# Supplementary Note: Side-Chain Changes in a Minibinder Against an NTF2 Family Protein from *Mycolicibacterium*

The surface covered by the binder is mostly one face of a β-sheet. Its middle is greasy, lined with methionine, leucine, valine and alanine side chains, while several arginines give its edges positive charge. A few loop residues complete the site. The target is a nuclear transport factor 2 (NTF2) family protein from *Mycolicibacterium*, and the sequence shown may be one domain of it. The binder is a 67-residue helical minibinder.

Structures and binding effects alike are computed by a model; nothing here is measured.

Target sequence: MHRQAGVPAAQSEIETFVAGWAQFWAAPGDASGVHDLVTDEVILNWPGATEPIRGRDAYAERLGAAVQLIPDLTLSVVDFAHRDGLLMLAWEARGTIGGELRRWPGVDRFRLHGTRSAETTVVFDTGAVAPAAPSPRR

Starting design: MAEVLEDLLEMEREAREEAEEDPGAARSLKALRGLGERLLKSPAFKRMPEPERRRFRREVEEEARRG

Co-folded model of the target and the binder:
């Protein structure tokens, strides 16, 4: 007898997810690797957005856009905690914006199903990364 | 941001109930307290409406005082 859908992630699955998240963000590439971290029908709540982003492909496209805007973008884990499939993860991002290397903090909240996120809510100040274009010097 | 803070506070409450008997819960509670402090310092929190901001600051600070 098999049961599957709706079961919260076990402790070992949380650790697998966090390791995968860290590996992805250490070298995001074109962000396609995020497909391995999320469910097919994942929901992404992006800061400032009025509607969620839905589905694995749209999730990867959003992260890909961020990497295109900031090609050297990486994130690293600062700390995390979990209970009953809910994971809070503090991170630090680094990337070159306007010709200067910047660092900014954030938090992701994940609702995990197995080793994958079914819902991700991203919290950071979008003002930290805008504007992304360098200021021209004459 | 409010949804994230509500979940944080509930996770803290649940971890606190288990922390004396479960070292994993105690470690989680410590991490959650640090996450709360990080969220209160964020510009996103500072942009929250004043009634919500006062409430969440109070609750996060009360939890920190328990630690």
């Amino acid at each position: 007898m098999h049961r599957q859908a709706g079961v919260p992630a076990a402790q070992s699955e949380i650790e697998t997810f966090v390791a995968g998240w860290a590996q992805f963000w250490a070298a995001p590439g074109d962000a396609s690797g995020v497909h391995d971290l999320v469910t097919d029908e994942v929901i992404l709540n992006w800061p400032g957005a009025t509607e969620p982003i839905r589905g694995r492909d749209a999730y990867a496209e959003r992260l890909g856009a961020a990497v295109q805007l900031i090609p050297d973008l990486t994130l690293s884990v600062v700390d995390f905690a979990h209970r009953d499939g809910l994971l809070m993860l503090a991170w630090e991002a680094r990337g070159t914006i306007g010709g200067e290397l910047r660092r900014w903090p954030g938090v992701d909240r994940f609702r995990l199903h197995g080793t994958r996120s079914a819902e991700t809510t991203v919290v950071f100040d979008t003002g930290a990364v805008a504007p992304a274009a360098p200021s021209p010097r004459r | 941001m409010a949804e994230v803070l509500e979940d944080l506070l509930e996770m803290e409450r649940e971890a606190r109930e288990e922390a004396e008997e479960d070292p994993g819960a105690a470690r989680s509670l410590k991490a959650l307290r640090g996450l709360g402090e990080r969220l209160l310092k964020s510009p996103a929190f500072k942009r929250m409406p004043e009634p919500e901001r006062r409430r969440f600051r109070r609750e996060v600070e009360e939890e920190a005082r328990r630690g």

On the target, M88, A90 and V107 form the centre of the greasy patch, with A81, L86 and V123 around them. R83 and R109 supply positive charge, and D125 lies in a loop. In the starting design, helix 1 of the binder sets V4 and M11 against M88, with M11 also reaching H82, R83 and L86. Its acids pair with arginines: E3 and D7 with R109, E14 and E18 with R83. Helix 2 places L32 on A81, L35 on M88, A90 and V107, and L39 on V107. Also in helix 2, R38 lies over A90 and V107 and hydrogen-bonds to the backbone of W91 and G106. In helix 3, R47 forms a salt bridge with D125.

Each variant below is compared with the reference, meaning the best-ranked design up to that point.

## 1. D7E and L8M

This variant changes two neighbours in helix 1, D7E and L8M, and is expected to hurt binding. The contacts at the changed positions hardly move. E7 still packs on the target's L86 and R109 and keeps the salt bridge to R109, while M8, like L8 before it, only grazes M88. The visible loss is further along the helix, where E18 no longer pairs with R83. That missing charge pair may account for the drop, but the two changes cannot be separated. The reference stays as it was.

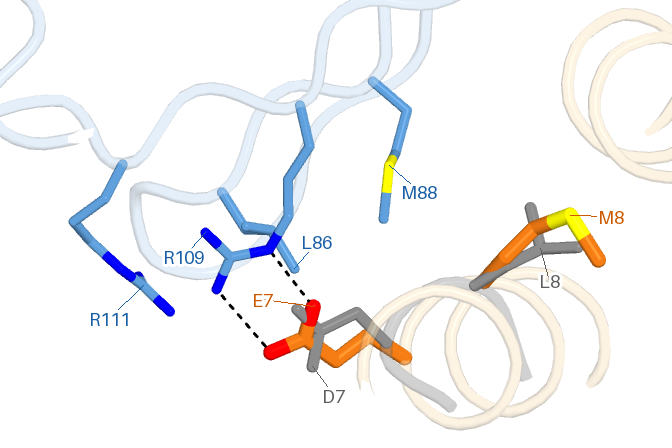
Close-up of D7E and L8M, with the old side chains in gray, the new ones in orange and target residues L86, M88, R109 and R111 in blue. Only one of the repeated predictions is pictured each time, with dashes for its possible hydrogen bonds; only those that persist from model to model count as bonds in the text.

## 2. L35I

The single change L35I, in the middle of helix 2, is expected to help. In the reference, L35 packs on the target's M88, A90 and V107. I35 keeps M88 and V107 but loses A90, while the neighbouring L32 gains contact with M88. Leucine and isoleucine are equally greasy and equal in size, differing only in shape, so a slightly better fit is a plausible reason. The contacts alone do not prove it. I35 is carried forward in the new reference.

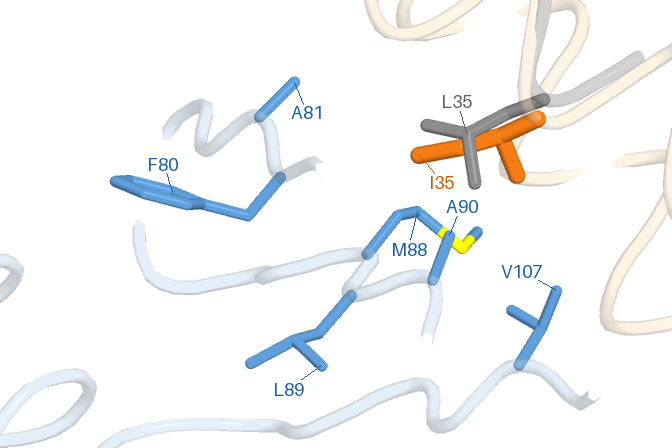
Close-up of L35I beside target residues F80, A81, M88, L89, A90 and V107.

## 3. M11E

The change M11E, in helix 1, is expected to hurt badly. M11 lies against the target's H82, R83, L86 and M88, a largely greasy stretch with an arginine at its edge. With E11 the model no longer settles on a reliable placement for the binder, so there are no new contacts to read. The likely reason is that a charged side chain replaces a greasy one where it would face L86 and M88, and the nearby R83 does not appear to make up for it. The reference keeps M11.

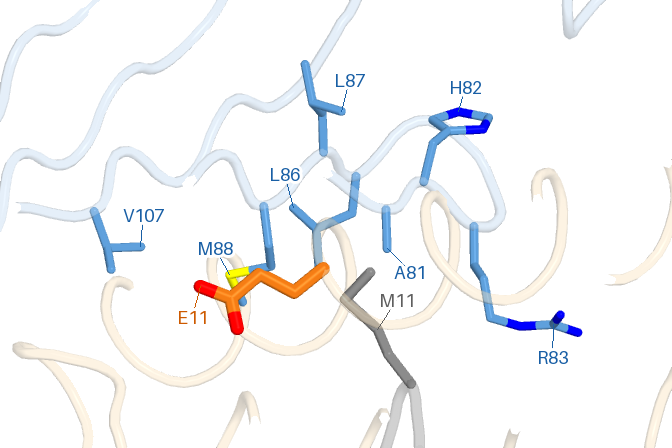
Close-up of M11E, with the variant laid onto the earlier design's pose, near target residues A81, H82, R83, L86, L87, M88 and V107.

## 4. V4L and G67P

This variant combines V4L, near the start of helix 1, with G67P, at the binder's last residue, and is expected to help. V4 packs on the target's M88 and T121; L4 keeps both and adds R109. D7 stops packing on R109 in the same model. Neither G67 nor P67 has a steady contact with the target. Leucine is larger than valine and can cover more of the surface, which may be the source of the gain, although G67P is not tested separately. Both changes enter the reference.

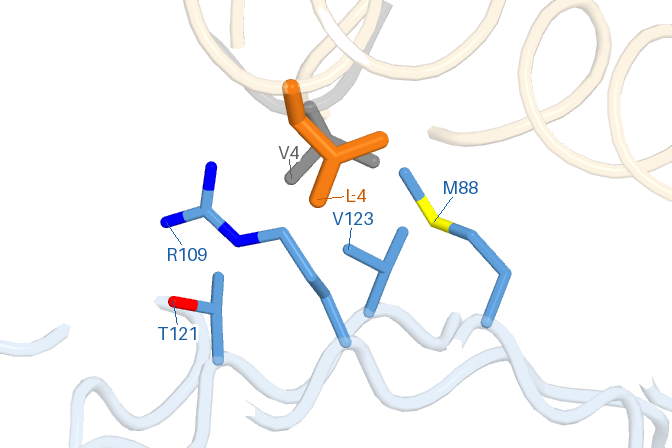
Close-up of V4L beside target residues M88, R109, T121 and V123.

## 5. L39D

The change L39D, towards the end of helix 2, is expected to hurt severely. L39 rests on two valines of the target, V107 and V123. Once it becomes D39, the predicted complex loses any dependable arrangement, and its contacts cannot be read. Aspartate is small and charged, and two valines offer it nothing to pair with, which probably explains the result. L39 remains in the reference.

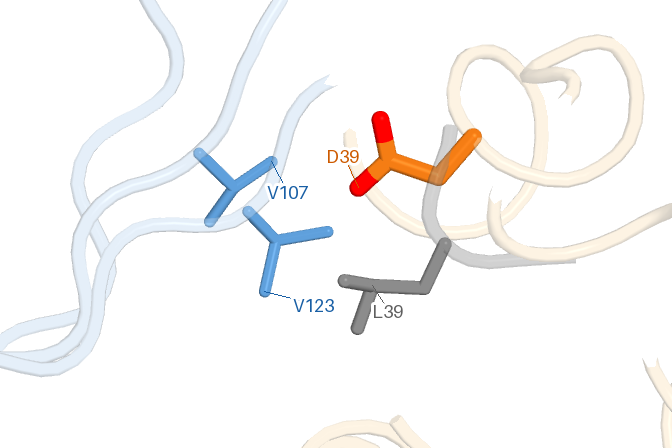
Close-up of L39D beside target residues V107 and V123.

## 6. M11L and R38D

Here M11L in helix 1 is paired with R38D in helix 2, and the pair is expected to hurt badly. L11 still packs well, on the target's R83, L86 and M88, though it gives up H82. The greater loss is at position 38. R38 covers A90, P105 and V107 and hydrogen-bonds to the backbone of W91 and G106, whereas D38 has only a slight contact with V107. D7 gains a salt bridge with R111, which does not rescue the prediction. The short, charged aspartate is the likelier culprit, but M11L is not cleared by this variant. The reference does not change.

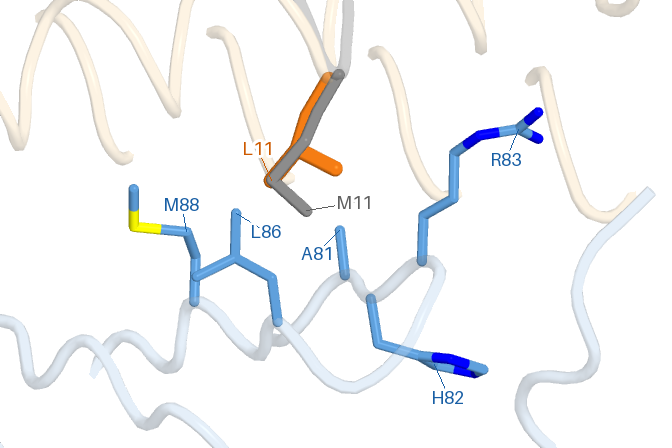
Close-up of M11L beside target residues A81, H82, R83, L86 and M88.

## 7. S28A, K30R, E37A and R38L

Four changes in helix 2 come together, S28A, K30R, E37A and R38L, and the set is expected to help. Only position 38 has substantial contact with the target. L38 keeps the packing on P105 and V107 but loses A90, along with the hydrogen bonds that R38 makes to the backbone of W91 and G106. Residue 28 only skims A81 before and after, and positions 30 and 37 have no steady contact in either form. One possible reason is that greasy leucine suits V107 and P105 better than a charged arginine does, but the gain belongs to the set as a whole. All four changes are carried forward.

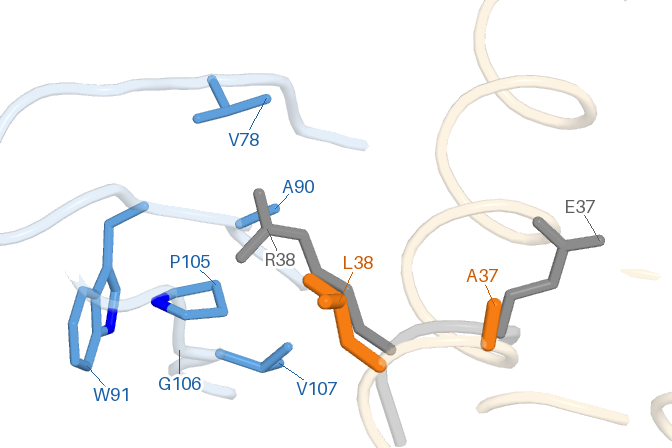
Close-up of R38L and E37A beside target residues V78, A90, W91, P105, G106 and V107.

## 8. D7Q and V60I

D7Q in helix 1 joins V60I in helix 4, and the variant is expected to neither help nor hurt noticeably. In the reference, D7 packs on the target's L86 and forms a salt bridge with R109. Q7 still packs on L86, adds packing on R109 and replaces the salt bridge with a hydrogen bond. Position 60 has no steady contact with the target in either form. A neutral polar side chain can still bond to arginine, which may be why little changes. The reference stays in place.

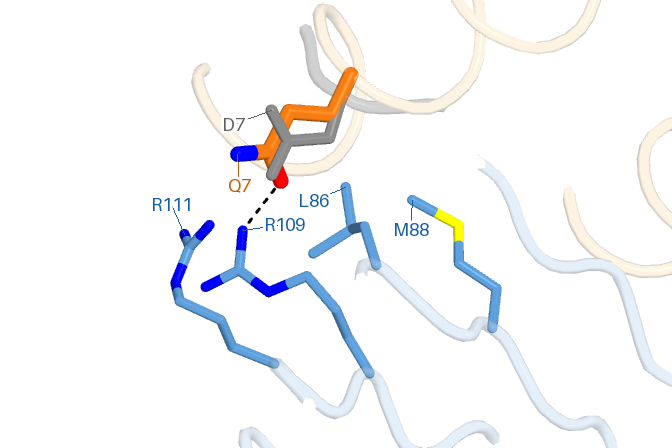
Close-up of D7Q beside target residues L86, M88, R109 and R111.

## 9. D7Q and R47A

D7Q appears again, now with R47A in helix 3, and the expected effect is close to nil. Q7 packs on the target's L86 and hydrogen-bonds to R109, much as in the previous variant. R47 pairs with D125 in the starting design, but in the current reference it has no steady contact, and neither does A47. With no contact to lose, removing the arginine plausibly costs little. Both changes are left out of the reference.

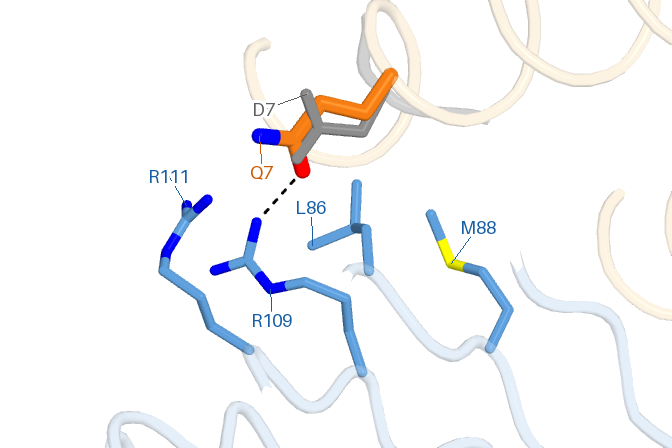
Close-up of D7Q, from the variant that also carries R47A, beside target residues L86, M88, R109 and R111.

## 10. L4Y

The single change L4Y, in helix 1, is expected to hurt. On paper it gains contacts: L4 packs on the target's M88 and R109, whereas Y4 touches M88, V107, R109, T121 and V123 and hydrogen-bonds to the backbone of R109. L8 also picks up packing on M88. The contacts therefore do not explain the result. The bulky ring may fit at some cost that a contact list does not show. L4 stays in the reference.

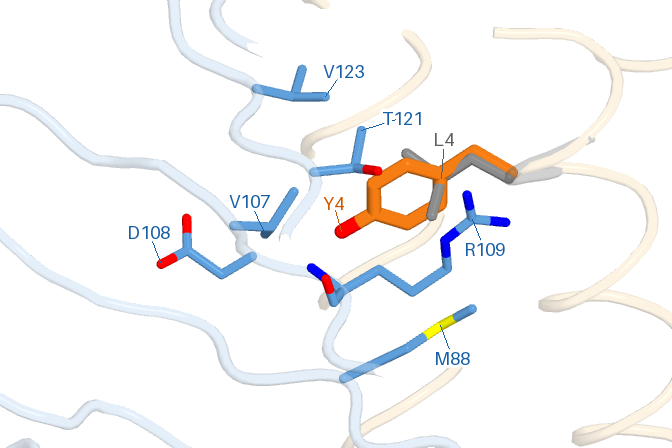
Close-up of L4Y beside target residues M88, V107, D108, R109, T121 and V123.

## 11. E3Q, M11E, L39P and S42T

This variant joins E3Q and M11E in helix 1, L39P in helix 2 and S42T in the loop that follows, and it is expected to hurt badly. The model finds no trustworthy placement, so none of the new side chains can be assigned contacts. In the reference, M11 packs on the target's H82, L86 and M88, and L39 on V107 and V123, while E3 and S42 make only marginal contact. M11E has the same outcome alone, and proline tends to disrupt helices, so both are reasonable suspects. Their shares remain unknown, and the reference is unaltered.

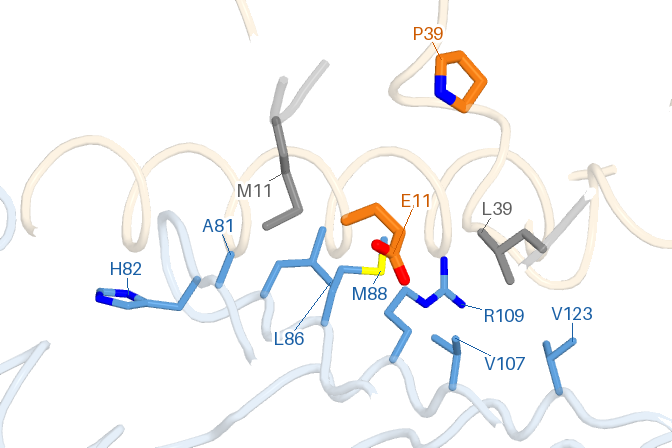
Close-up of M11E and L39P, with the variant laid onto the earlier design's pose, near target residues A81, H82, L86, M88, V107, R109 and V123.

## 12. A28I, L32M, I35Y and L39M

Four changes along helix 2, A28I, L32M, I35Y and L39M, are together expected to hurt severely, even though many contacts survive. I28 now packs on the target's A81, while M32 keeps M88 but loses A81. Y35 still covers M88, A90 and V107 and adds a hydrogen bond to the backbone of D79. M39 trades V107 for M88 and keeps V123. At the binder's first residue, M1 loses V123. Larger or differently shaped side chains may crowd this closely packed helix, but the contacts cannot show which change matters most. The reference is retained.

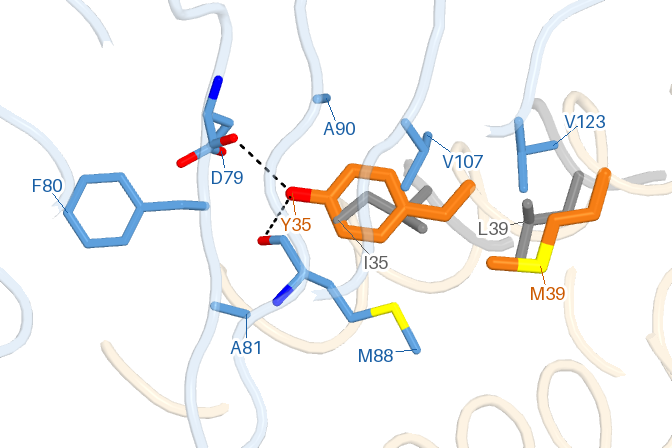
Close-up of I35Y and L39M beside target residues D79, F80, A81, M88, A90, V107 and V123.

## 13. D7T, L32A, I35Q and R47I

D7T in helix 1, L32A and I35Q in helix 2, and R47I in helix 3 form a set that is expected to hurt badly. The binder shifts on the target, and L4 loses its packing on M88. T7 hydrogen-bonds to R109 but no longer packs on L86. A32 merely brushes A81, where L32 covers A81 and M88. Q35 still packs on M88, A90 and V107 and hydrogen-bonds to the backbone of M88. Position 47 has no steady contact before or after. The loss of greasy surface at 32 and 35 is a likely contributor, though no single change can be blamed. Nothing is carried forward.

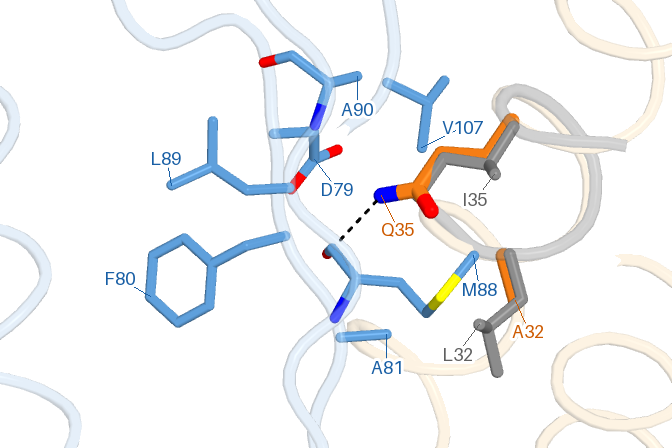
Close-up of I35Q and L32A beside target residues D79, F80, A81, M88, L89, A90 and V107.

## 14. D7Q and E12M

D7Q returns with E12M, also in helix 1, and binding is expected to stay about level. Q7 packs on the target's L86 and R109 and hydrogen-bonds to R109. Position 12 has no steady contact in either form. Around them, L8 gains M88 and M11 exchanges L86 for A81, while L32 loses M88. These small trades may roughly cancel. The reference remains the same.

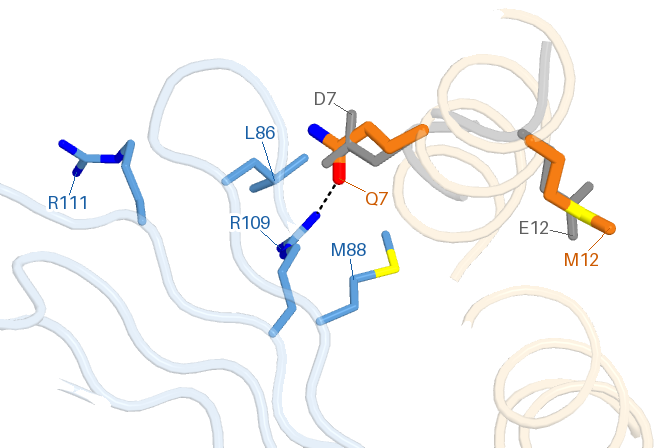
Close-up of D7Q, from the variant that also carries E12M, beside target residues L86, M88, R109 and R111.

## 15. L8R and I35R

Two arginines are introduced, L8R in helix 1 and I35R in helix 2, and the variant is expected to hurt badly. No reliable pose emerges from the model. In the reference, L8 only skims the target's M88, whereas I35 packs on M88, A90 and V107. Placing positive charge against that greasy centre is the probable problem, which points more to position 35 than to 8, although the changes are not separated. The reference keeps both original residues.

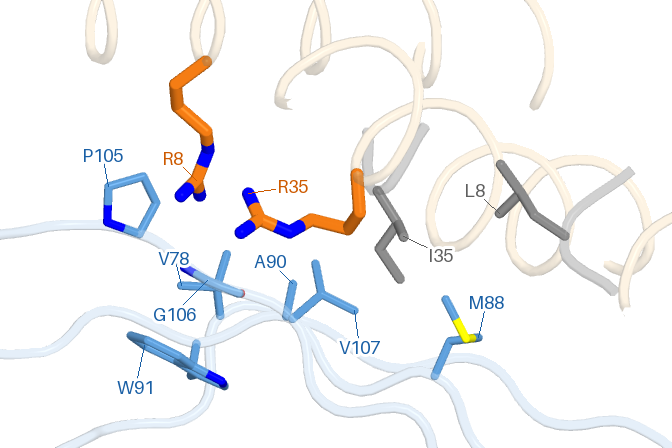
Close-up of I35R and L8R beside target residues V78, M88, A90, W91, P105, G106 and V107.

## 16. D7Q

With D7Q as the only change, the expected effect is again negligible. The salt bridge between D7 and the target's R109 gives way to a hydrogen bond from Q7, which packs on both L86 and R109. I35 also gains contact with L89. The extra packing may offset the lost charge pairing. Seen alone, the change supports the reading that position 7 accepts either side chain. D7 stays in the reference.

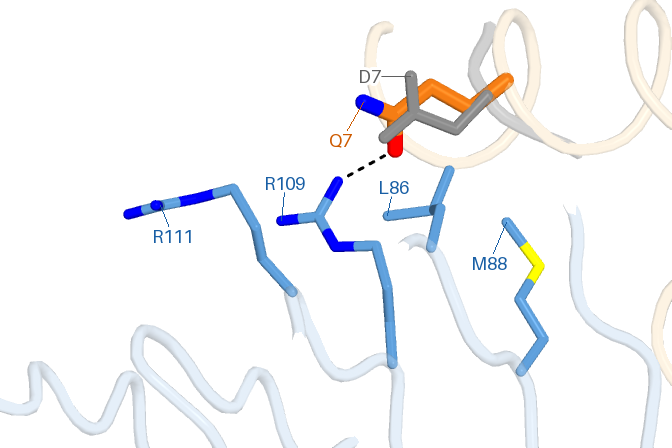
Close-up of D7Q as a single change beside target residues L86, M88, R109 and R111.

## 17. R47A

R47A, tested alone in helix 3, is expected to make next to no difference. Neither R47 nor A47 holds a steady contact with the target, so the interface has little to gain or lose here. This agrees with the earlier variant that pairs it with D7Q. The reference keeps R47.

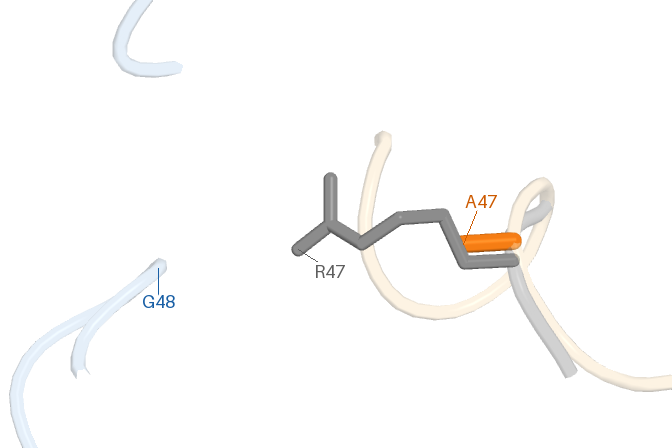
Close-up of R47A near target residue G48.

## 18. M1L, E3L, D7A and E18L

M1L, at the binder's first residue, joins E3L, D7A and E18L in helix 1, and the set is expected to leave binding about where it was. The pose, however, is different. L1 loses V123, L3 moves onto the target's G48 and T50, and A7 only grazes V123, giving up the salt bridge to R109. L18 exchanges its salt bridge with R83 for packing on A81, H82, R83 and M88. New greasy contacts may compensate for the lost charge pairs. Because the pose changes, this says little about each position in the original arrangement. The reference stands.

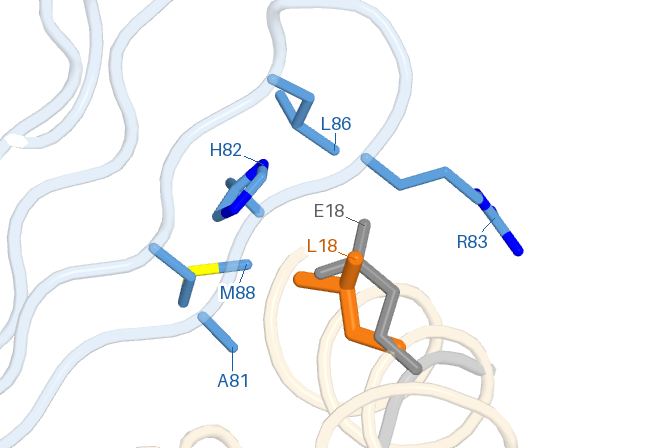
Close-up of E18L, with the old binder laid onto the new pose, near target residues A81, H82, R83, L86 and M88.

## The final design

The last reference is the overall best. It carries V4L, S28A, K30R, L35I, E37A, R38L and G67P, and is predicted to bind far better than the starting design, with a confidently modelled interface.

Final design: MAELLEDLLEMEREAREEAEEDPGAARALRALRGIGALLLKSPAFKRMPEPERRRFRREVEEEARRP

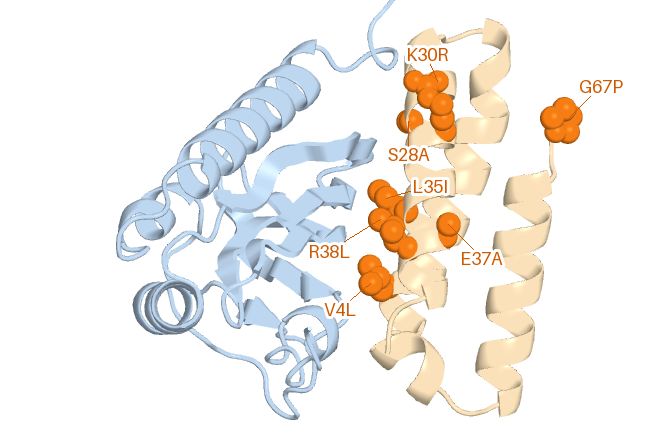
The whole final complex, with the target in pale blue, the binder in pale orange and the side chains that differ from the start shown as orange spheres.

## What this target wants from a binder

The predictions favor a greasy core flanked by polar or acidic side chains. The core comes from L4 and M11 in helix 1 and L32, I35, L38 and L39 in helix 2, which together cover the target's A81, L86, M88, V107 and V123. Charge there is the clearest thing to avoid: M11E and L39D are each expected to be very damaging alone, and R38D and I35R appear only in variants with equally poor predictions.

Shape matters as well as greasiness. Isoleucine is favored over leucine at 35, and leucine over tyrosine at 4, even though tyrosine makes more contacts. Leucine at 38 and at 4 arrives in sets that are expected to help, so its own share is uncertain. So is the cost of alanine at 32 or methionine at 39.

Around the core, the target's arginines welcome partners. E14 and E18 pair with R83, but neither is tested alone in this pose. At 7, aspartate and glutamine look interchangeable against R109, so a full charge seems unnecessary there. Position 47 tolerates alanine and is a poor place to look for gains. The predictions thus favor protecting the greasy centre first, then matching the arginines at its edge, and not judging a change by its number of contacts alone.